Side-chain replacements in a nanobody against ribosomal-protein-serine acetyltransferase

The target is a bacterial ribosomal-protein-serine acetyltransferase.

Target sequence: MFSRQVTDQITLRLALPFYAEPLFRLTDENRGYLRRWLPWLDAVTEVDQTRRFLVAQLDRFAKGDALCVLIFWEHELIGVAGFHTIDATNQIGTIGYWLAEAFTGRGIMTHVVQSLIDVGQQYYWLQRFEIRCAVDNHASRAIPERLGFKLEGVLQRAEKIYGRWHDMAVYALLRSPPR

Starting nanobody, numbered sequentially along the chain: EVQLVESGGGLVQPGGSLRLSCAASGRTISTYVLAWYRQAPGKGRELVAGISDNGSTEYADSVKGRFTISRDNAKNTLYLQMNSLRPEDTAVYYCAALFTRWWWFVFQFPKLFDYWGQGTLVTVSS

Structure prediction before any mutation:
Amino acid sequence: MFSRQVTDQITLRLALPFYAEPLFRLTDENRGYLRRWLPWLDAVTEVDQTRRFLVAQLDRFAKGDALCVLIFWEHELIGVAGFHTIDATNQIGTIGYWLAEAFTGRGIMTHVVQSLIDVGQQYYWLQRFEIRCAVDNHASRAIPERLGFKLEGVLQRAEKIYGRWHDMAVYALLRSPPR
Amino acid sequence: EVQLVESGGGLVQPGGSLRLSCAASGRTISTYVLAWYRQAPGKGRELVAGISDNGSTEYADSVKGRFTISRDNAKNTLYLQMNSLRPEDTAVYYCAALFTRWWWFVFQFPKLFDYWGQGTLVTVSS
Repeated sequence: MFSRQVTDQITLRLALPFYAEPLFRLTDENRGYLRRWLPWLDAVTEVDQTRRFLVAQLDRFAKGDALCVLIFWEHELIGVAGFHTIDATNQIGTIGYWLAEAFTGRGIMTHVVQSLIDVGQQYYWLQRFEIRCAVDNHASRAIPERLGFKLEGVLQRAEKIYGRWHDMAVYALLRSPPR
Repeated sequence: EVQLVESGGGLVQPGGSLRLSCAASGRTISTYVLAWYRQAPGKGRELVAGISDNGSTEYADSVKGRFTISRDNAKNTLYLQMNSLRPEDTAVYYCAALFTRWWWFVFQFPKLFDYWGQGTLVTVSS
């Protein structure tokens, strides 16, 4: 329901509150892996916190400020992606994503991000797409690099993740709106 | 490394208005998620309003339509305009800052915020 087919196996579903239980379970099962690059893992300890997140994302979707989607491999929830923010005035979309460890290294996220770029162009008239990755997160950086994003700079000591400072690579892709 | 100083609190009658400011120093806050939290006596800290680095906002239900969060990155300052104040709004108001590249639910988790001001007291009474 409210989904976009990406490949035969990959579907994006709108992040809705009734996914709270499976999304919390996926988060809980992947904490060790995800906390290397994401600072919020230790704070998410209850399903109700995940449900409130999903309600908040639906509110932002209704306002046109964000688009949060859940990544499904066949019928299994495997990750989250979307526009962290949509700046309609400047036509900029900022993309964020994460994937369960077992599904990494298969090219899945590259397909997902390409589909988000297509959605951003067609339905949001976005002309600039941004991805920010820790400089050391080579797997995450590979996605914008494969998709032809340009590295526009590095923000030094931009994010502190569990006591460690990380520099952040800023990638951008420019597109014209469709006719 | 970021230091936050709130101002603008005080005594106000019900139905009145106040504007809180939070001046930041040490670093520019343009890449930070910013928020106002409040704490009434004997209660935990609760979100009042949050604003992301690109201006997207979130409000607690109890303040929607009455309070407005805004930021001025050139002045390195966060604001909270509070209108139609009620006695229930009486609390110490704190500003908070966090760098993040991920949009979701950080406002639900005050412990994620690395930087906090000292607080400014708002009292709403007849």

Nothing here is measured in the laboratory: every structure and every change in binding is a model's prediction.

Problem 1. The starting nanobody is the first parent, the best design so far. The model cannot place it reliably on the target, so its CDR2 residue Asn54 has no assignable contacts. What does N54P do?

Solution. The variant ranks about the same, and the parent stays. Proline restricts a loop's backbone, but the binder's placement remains uncertain.

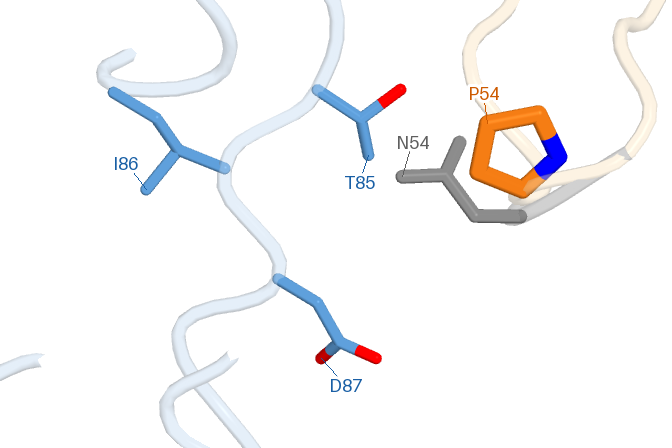
N54P near target Thr85, Ile86 and Asp87, with the old side chain gray, the new one orange and target residues blue. Here and below, any dashes link polar atoms that lie close in one sampled model; the discussion ignores those that don't recur across predictions.

Problem 2. W103A cuts a large aromatic side chain in the binder's CDR3 down to a methyl group. Trp103 has no dependable contacts in this parent. Does the ranking move?

Solution. Predicted affinity is essentially unchanged, so Trp103 is kept. With neither design reliably docked, this says little about its role in a formed interface.

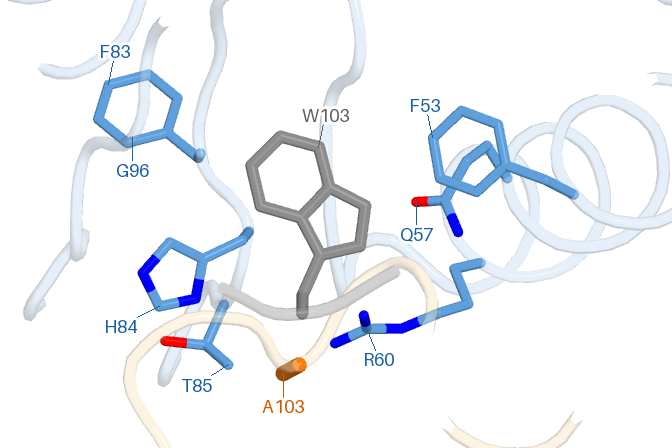
W103A with target residues including Phe53, Arg60 and His84.

Problem 3. D53S removes a negative charge from CDR2, where the partners of binder Asp53 are likewise unknown. How does it compare?

Solution. The calculation has no real preference, and Asp53 remains. There is still no trustworthy complex to interpret.

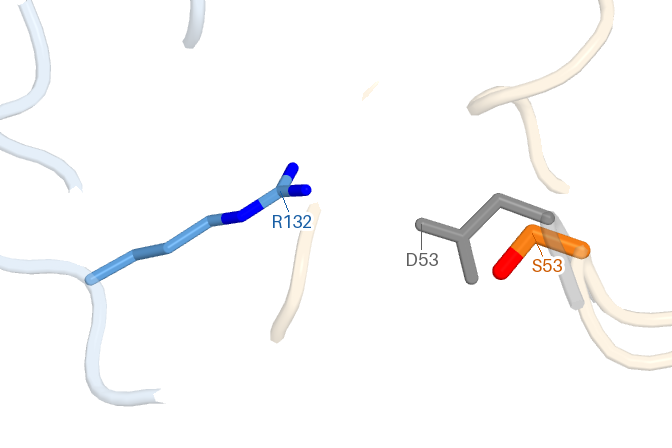
D53S beside target Arg132.

Problem 4. N54R+R101H puts an arginine into CDR2 and exchanges one in CDR3 for histidine. Neither old residue has defined contacts. What follows from the pair?

Solution. Predicted affinity rises, and this variant becomes the parent, now with a credible pose. Binder Arg54 lies against target Thr85, Asp87 and Ile92 and forms a salt bridge with Glu130, although the target's positive Arg132 is close. Binder His101 rests on target Arg132 and Met168 and hydrogen-bonds to Glu159. A mostly neutral histidine may suit a place beside Arg132 better than arginine does, but the replacements arrive together, so neither can take the credit alone.

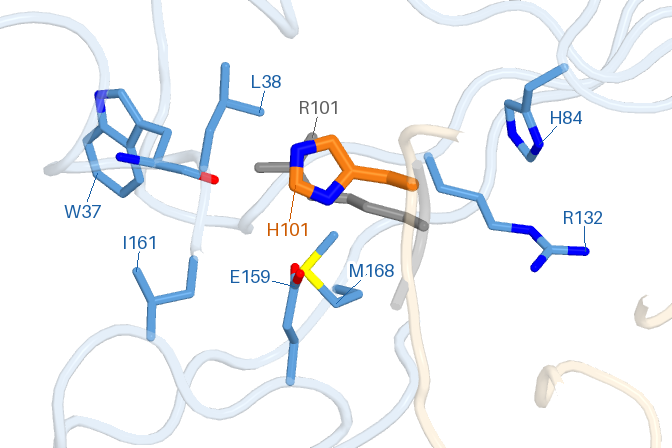
R101H among target residues including Arg132, Glu159 and Met168.

Problem 5. Binder Gln108, in CDR3, only grazes target Gln49, Arg52 and Phe53. What is the effect of Q108H?

Solution. The variant ranks lower and is dropped. Its pose is no longer reliable. A rigid ring may fit less easily than a flexible amide, though such light contacts do not explain the loss.

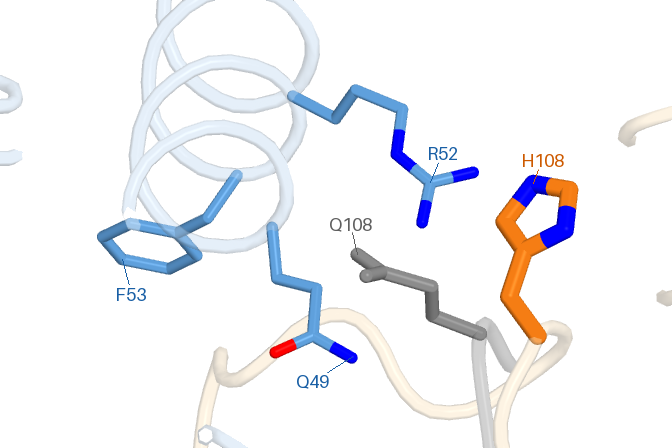
Q108H near target Gln49, Arg52 and Phe53.

Problem 6. R54E reverses the charge of binder Arg54, which touches target Thr85, Asp87 and Ile92, pairs with Glu130 and sits near Arg132. Which charge does the calculation prefer?

Solution. Predicted affinity falls sharply with glutamate, so Arg54 stays. The model loses its settled placement, probably because the salt bridge is gone and a negative side chain would face the target's acidic Asp87 and Glu130.

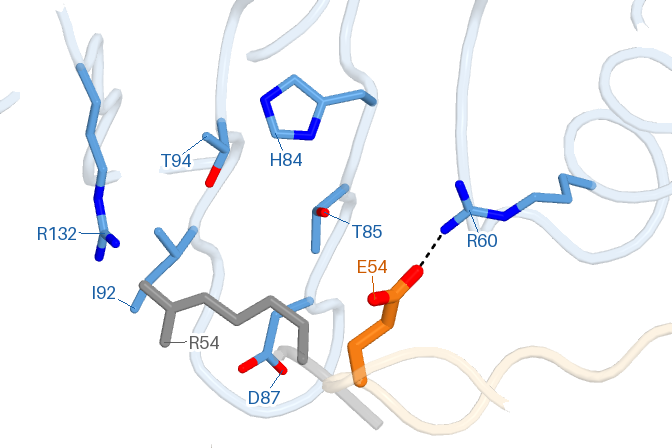
R54E with target residues including Thr85, Asp87, Ile92 and Arg132.

Problem 7. In CDR3, binder Phe109 leans on target Ala43, Val44 and Gln49. How does F109S fare?

Solution. It is strongly disfavored by the calculation and is discarded. No dependable pose remains. Small, polar serine presumably cannot cover the largely nonpolar patch under the phenyl ring.

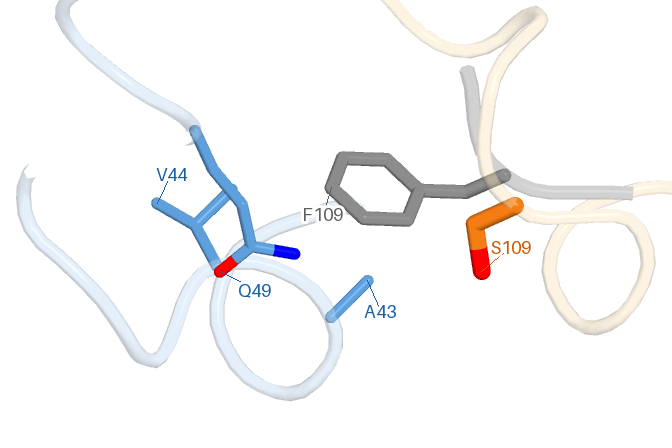
F109S beside target Ala43, Val44 and Gln49.

Problem 8. Binder Phe99, also in CDR3, contacts target Leu155 and Ala158. What happens with F99K?

Solution. This variant is predicted to bind worse, and the parent stands. The docking becomes uncertain. A charged lysine is likely a poor partner for two hydrocarbon side chains.

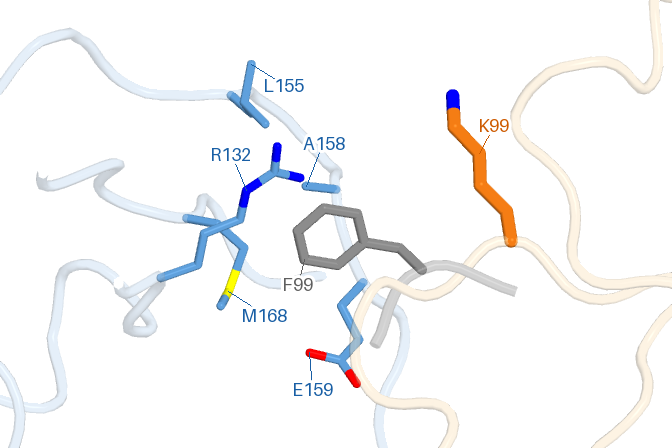
F99K near target residues including Leu155, Ala158 and Glu159.

Problem 9. F105Y adds a hydroxyl to binder Phe105, a CDR3 ring nestled against target Trp40, Val44 and Phe53. How does the calculation respond?

Solution. The variant ranks higher and takes over as parent. Tyr105 keeps those neighbors and also touches and hydrogen-bonds to target Thr50. Elsewhere, hydrogen bonds appear from the backbone of binder His101 to target Glu159 and from binder Trp103 to target Thr85, while binder Arg54 nears the like-charged target Arg128. The likely benefit is a satisfied hydroxyl added at no cost to aromatic packing.

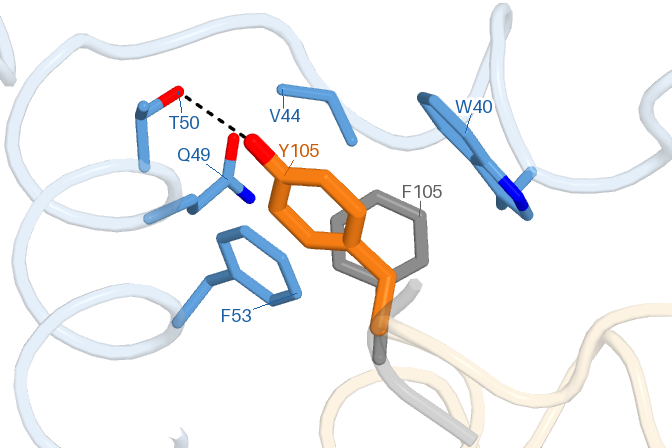
F105Y among target Trp40, Val44, Gln49, Thr50 and Phe53.

Problem 10. Binder Thr100, in CDR3, hydrogen-bonds to target Glu159. Where does T100N, with its side-chain amide, rank?

Solution. It ranks far lower, so threonine is retained. Asn100 lacks that bond and only brushes target His84 and Arg132. The backbone bond from binder His101 to target Glu159 also disappears, as does the packing of binder Trp102 on target His84. New contacts form elsewhere, but the pattern suggests that threonine holds this stretch of loop in position.

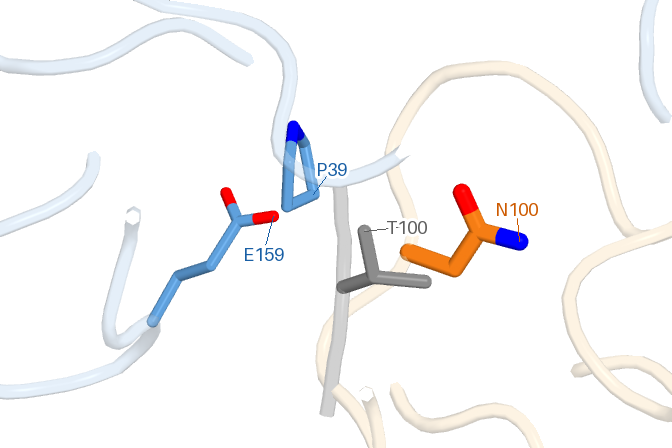
T100N with target Pro39 and Glu159.

Problem 11. Binder Ser56, in CDR2, sits against the acidic target Asp65. What does S56R bring?

Solution. Predicted affinity is much lower, and Ser56 stays. The model cannot settle on a complex. Despite the opposite charges, there may be too little room for arginine.

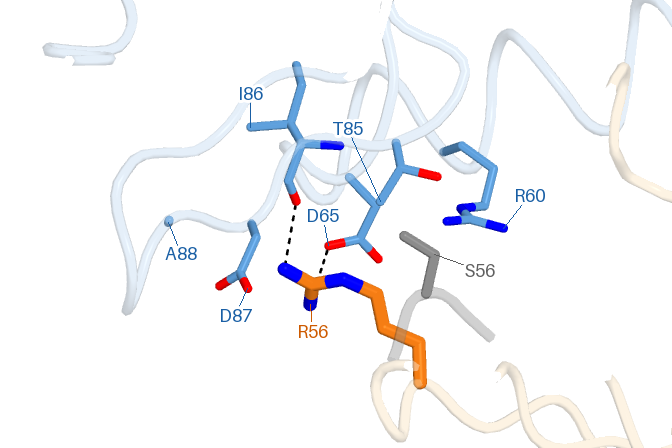
S56R near target residues including Arg60, Asp65 and Thr85.

Problem 12. F109L puts an aliphatic side chain where binder Phe109 meets target Ala43, Val44 and Gln49. How does leucine compare?

Solution. Predicted affinity falls, and the parent keeps Phe109. Leu109 touches target Trp40 and Ala43 but misses Val44 and Gln49. Taken with the larger loss for serine, this suggests that hydrophobicity helps and that the ring's reach and shape add something more.

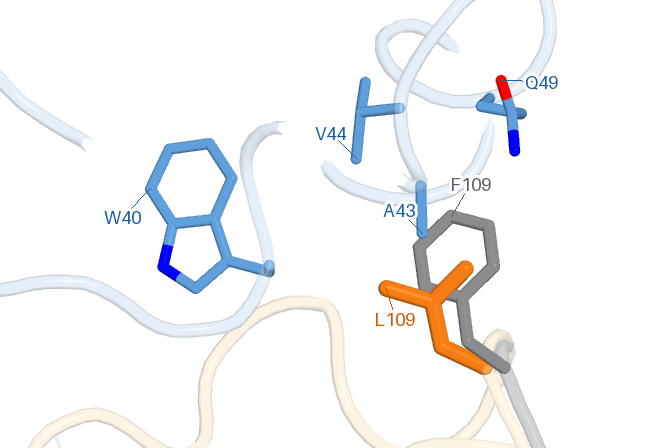
F109L beside target Trp40, Ala43, Val44 and Gln49.

Problem 13. Binder Trp102, in CDR3, spreads across target Leu38, His84, Gly96, Tyr97 and Trp98. What is the result of W102N?

Solution. The variant is predicted to bind better and becomes the parent. Asn102 still touches target Leu38 and His84 and adds a hydrogen bond to Trp40. That target tryptophan also gains a backbone hydrogen bond from binder Trp104 and contact with binder Val106, while binder Arg54 and Phe99 lose some packing. The smaller polar residue may let the loop settle around target Trp40.

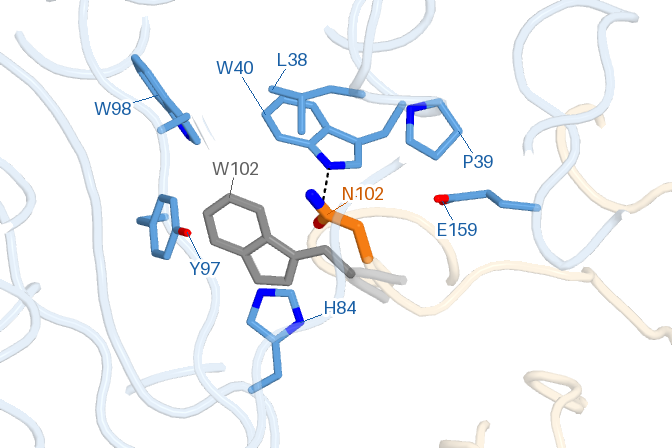
W102N among target residues including Leu38, Trp40, His84 and Trp98.

Problem 14. Binder Tyr105 contacts target Trp40, Val44 and Phe53 and hydrogen-bonds to Thr50. Y105S keeps a hydroxyl on a shorter side chain. What happens?

Solution. Predicted affinity falls steeply, and the replacement is rejected. In a shifted pose, Ser105 merely skims target Gln57 and Arg60, and binder Asn102 loses its bond to target Trp40. The ring probably both fills the nonpolar site and carries the hydroxyl to its partner.

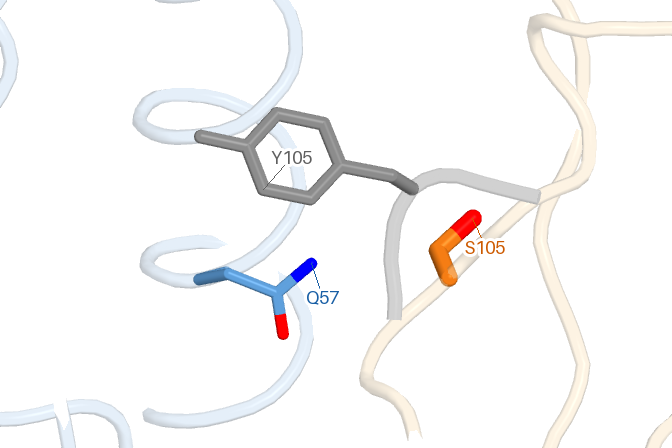
Y105S near target Gln57, with the old binder laid onto the new pose.

Problem 15. Binder Lys111, in CDR3, makes no consistent contact with the target. What does the charge reversal K111E do?

Solution. It is favored by the calculation and carried forward. Glu111 itself only grazes target Ala43. In CDR2, binder Arg54 gains contact with target Asp87, binder Ser56 with target Asp65, and binder Thr57 hydrogen-bonds to target Lys63. Binder Arg54 also moves clear of target Arg132, and binder Val106 leaves target Trp40. The local contact does not explain the gain, which may reflect overall charge or loop shape.

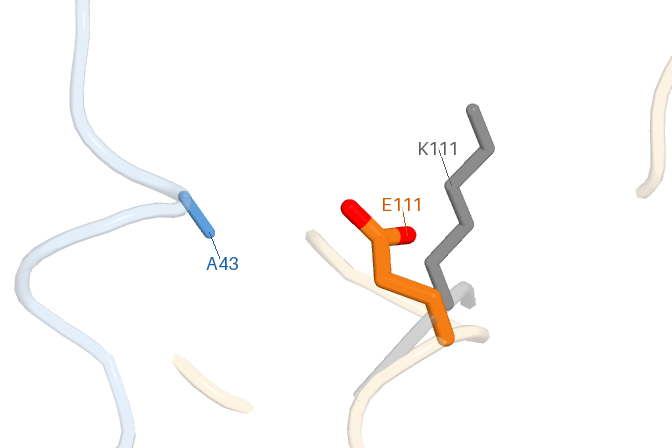
K111E beside target Ala43.

Problem 16. Binder Ser52, in CDR2, hydrogen-bonds to target Thr85. How does S52T, which adds a methyl group, compare?

Solution. Predicted affinity holds about level, and the parent is unchanged. Thr52 makes the same bond, so the methyl appears to be tolerated without contributing.

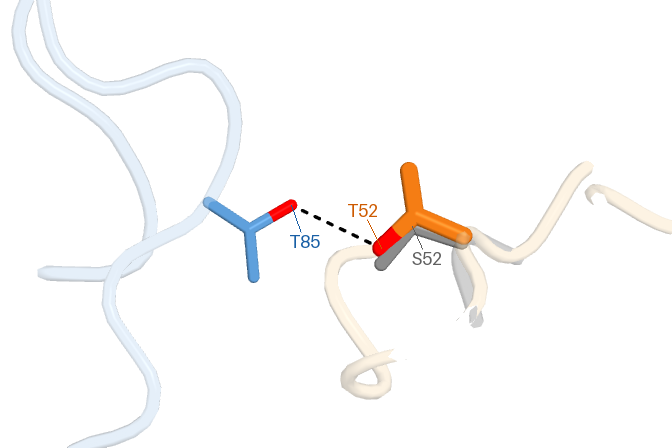
S52T beside target Thr85.

Problem 17. In the current parent, binder Phe99 lies against target Leu155, Ala158, Glu159 and Met168. What does F99R do in this round?

Solution. The calculation disfavors it, and Phe99 stays. Arg99 makes only glancing contact with target Arg157, Ala158 and Glu159. Binder Glu58 gains a salt bridge to target Arg60, but binder Ser52 loses its bond to target Thr85. As with lysine, a flexible cation seems unable to replace the ring's packing, even with a glutamate nearby.

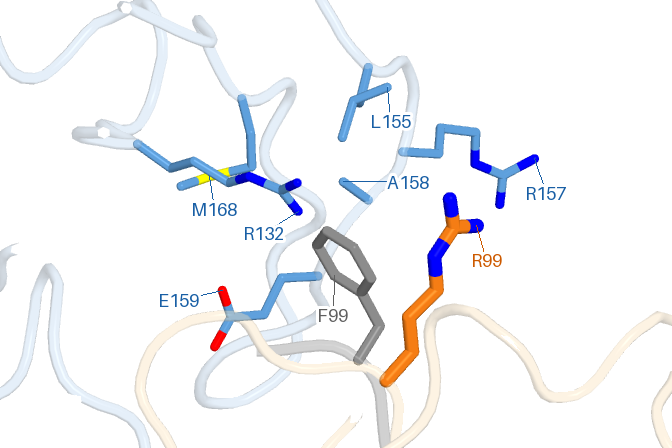
F99R near target residues including Leu155, Arg157, Ala158 and Glu159.

The best design overall comes from round 15. It carries N54R+R101H+W102N+F105Y+K111E, ranks far higher than the start and has a confidently modelled interface.

Final sequence: EVQLVESGGGLVQPGGSLRLSCAASGRTISTYVLAWYRQAPGKGRELVAGISDRGSTEYADSVKGRFTISRDNAKNTLYLQMNSLRPEDTAVYYCAALFTHNWWYVFQFPELFDYWGQGTLVTVSS

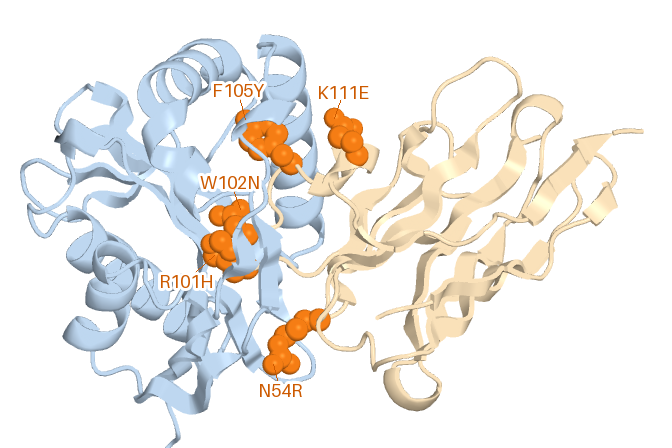
The final complex, with the target pale blue, the binder pale orange and side chains that differ from the start as orange spheres.

Against this target, the predictions favor a CDR3 with well-placed aromatic rings. Binder Tyr105 covers target Trp40, Val44 and Phe53 while bonding to Thr50, binder Phe109 covers target Ala43 and Val44, and binder Phe99 covers target Leu155 and Ala158. Binder Trp104 also packs broadly, on target residues including Phe53, His84 and Trp98, although no replacement tests it. Between the rings, the favored design has compact polar residues: binder Thr100 and His101 bond to target Glu159, and asparagine, bonding to target Trp40, is preferred to tryptophan at binder position 102.

In CDR2, the predictions favor a positive Arg54 facing target Asp87 and Glu130, and a small residue at binder position 56, while position 52 accepts serine or threonine. At the interface's edge, they prefer glutamine to histidine at binder position 108 and glutamate to lysine at 111. The binder changes they argue against are a negative charge at 54, arginine at 56, a positive charge at 99, asparagine at 100 and loss of the ring at 105 or 109.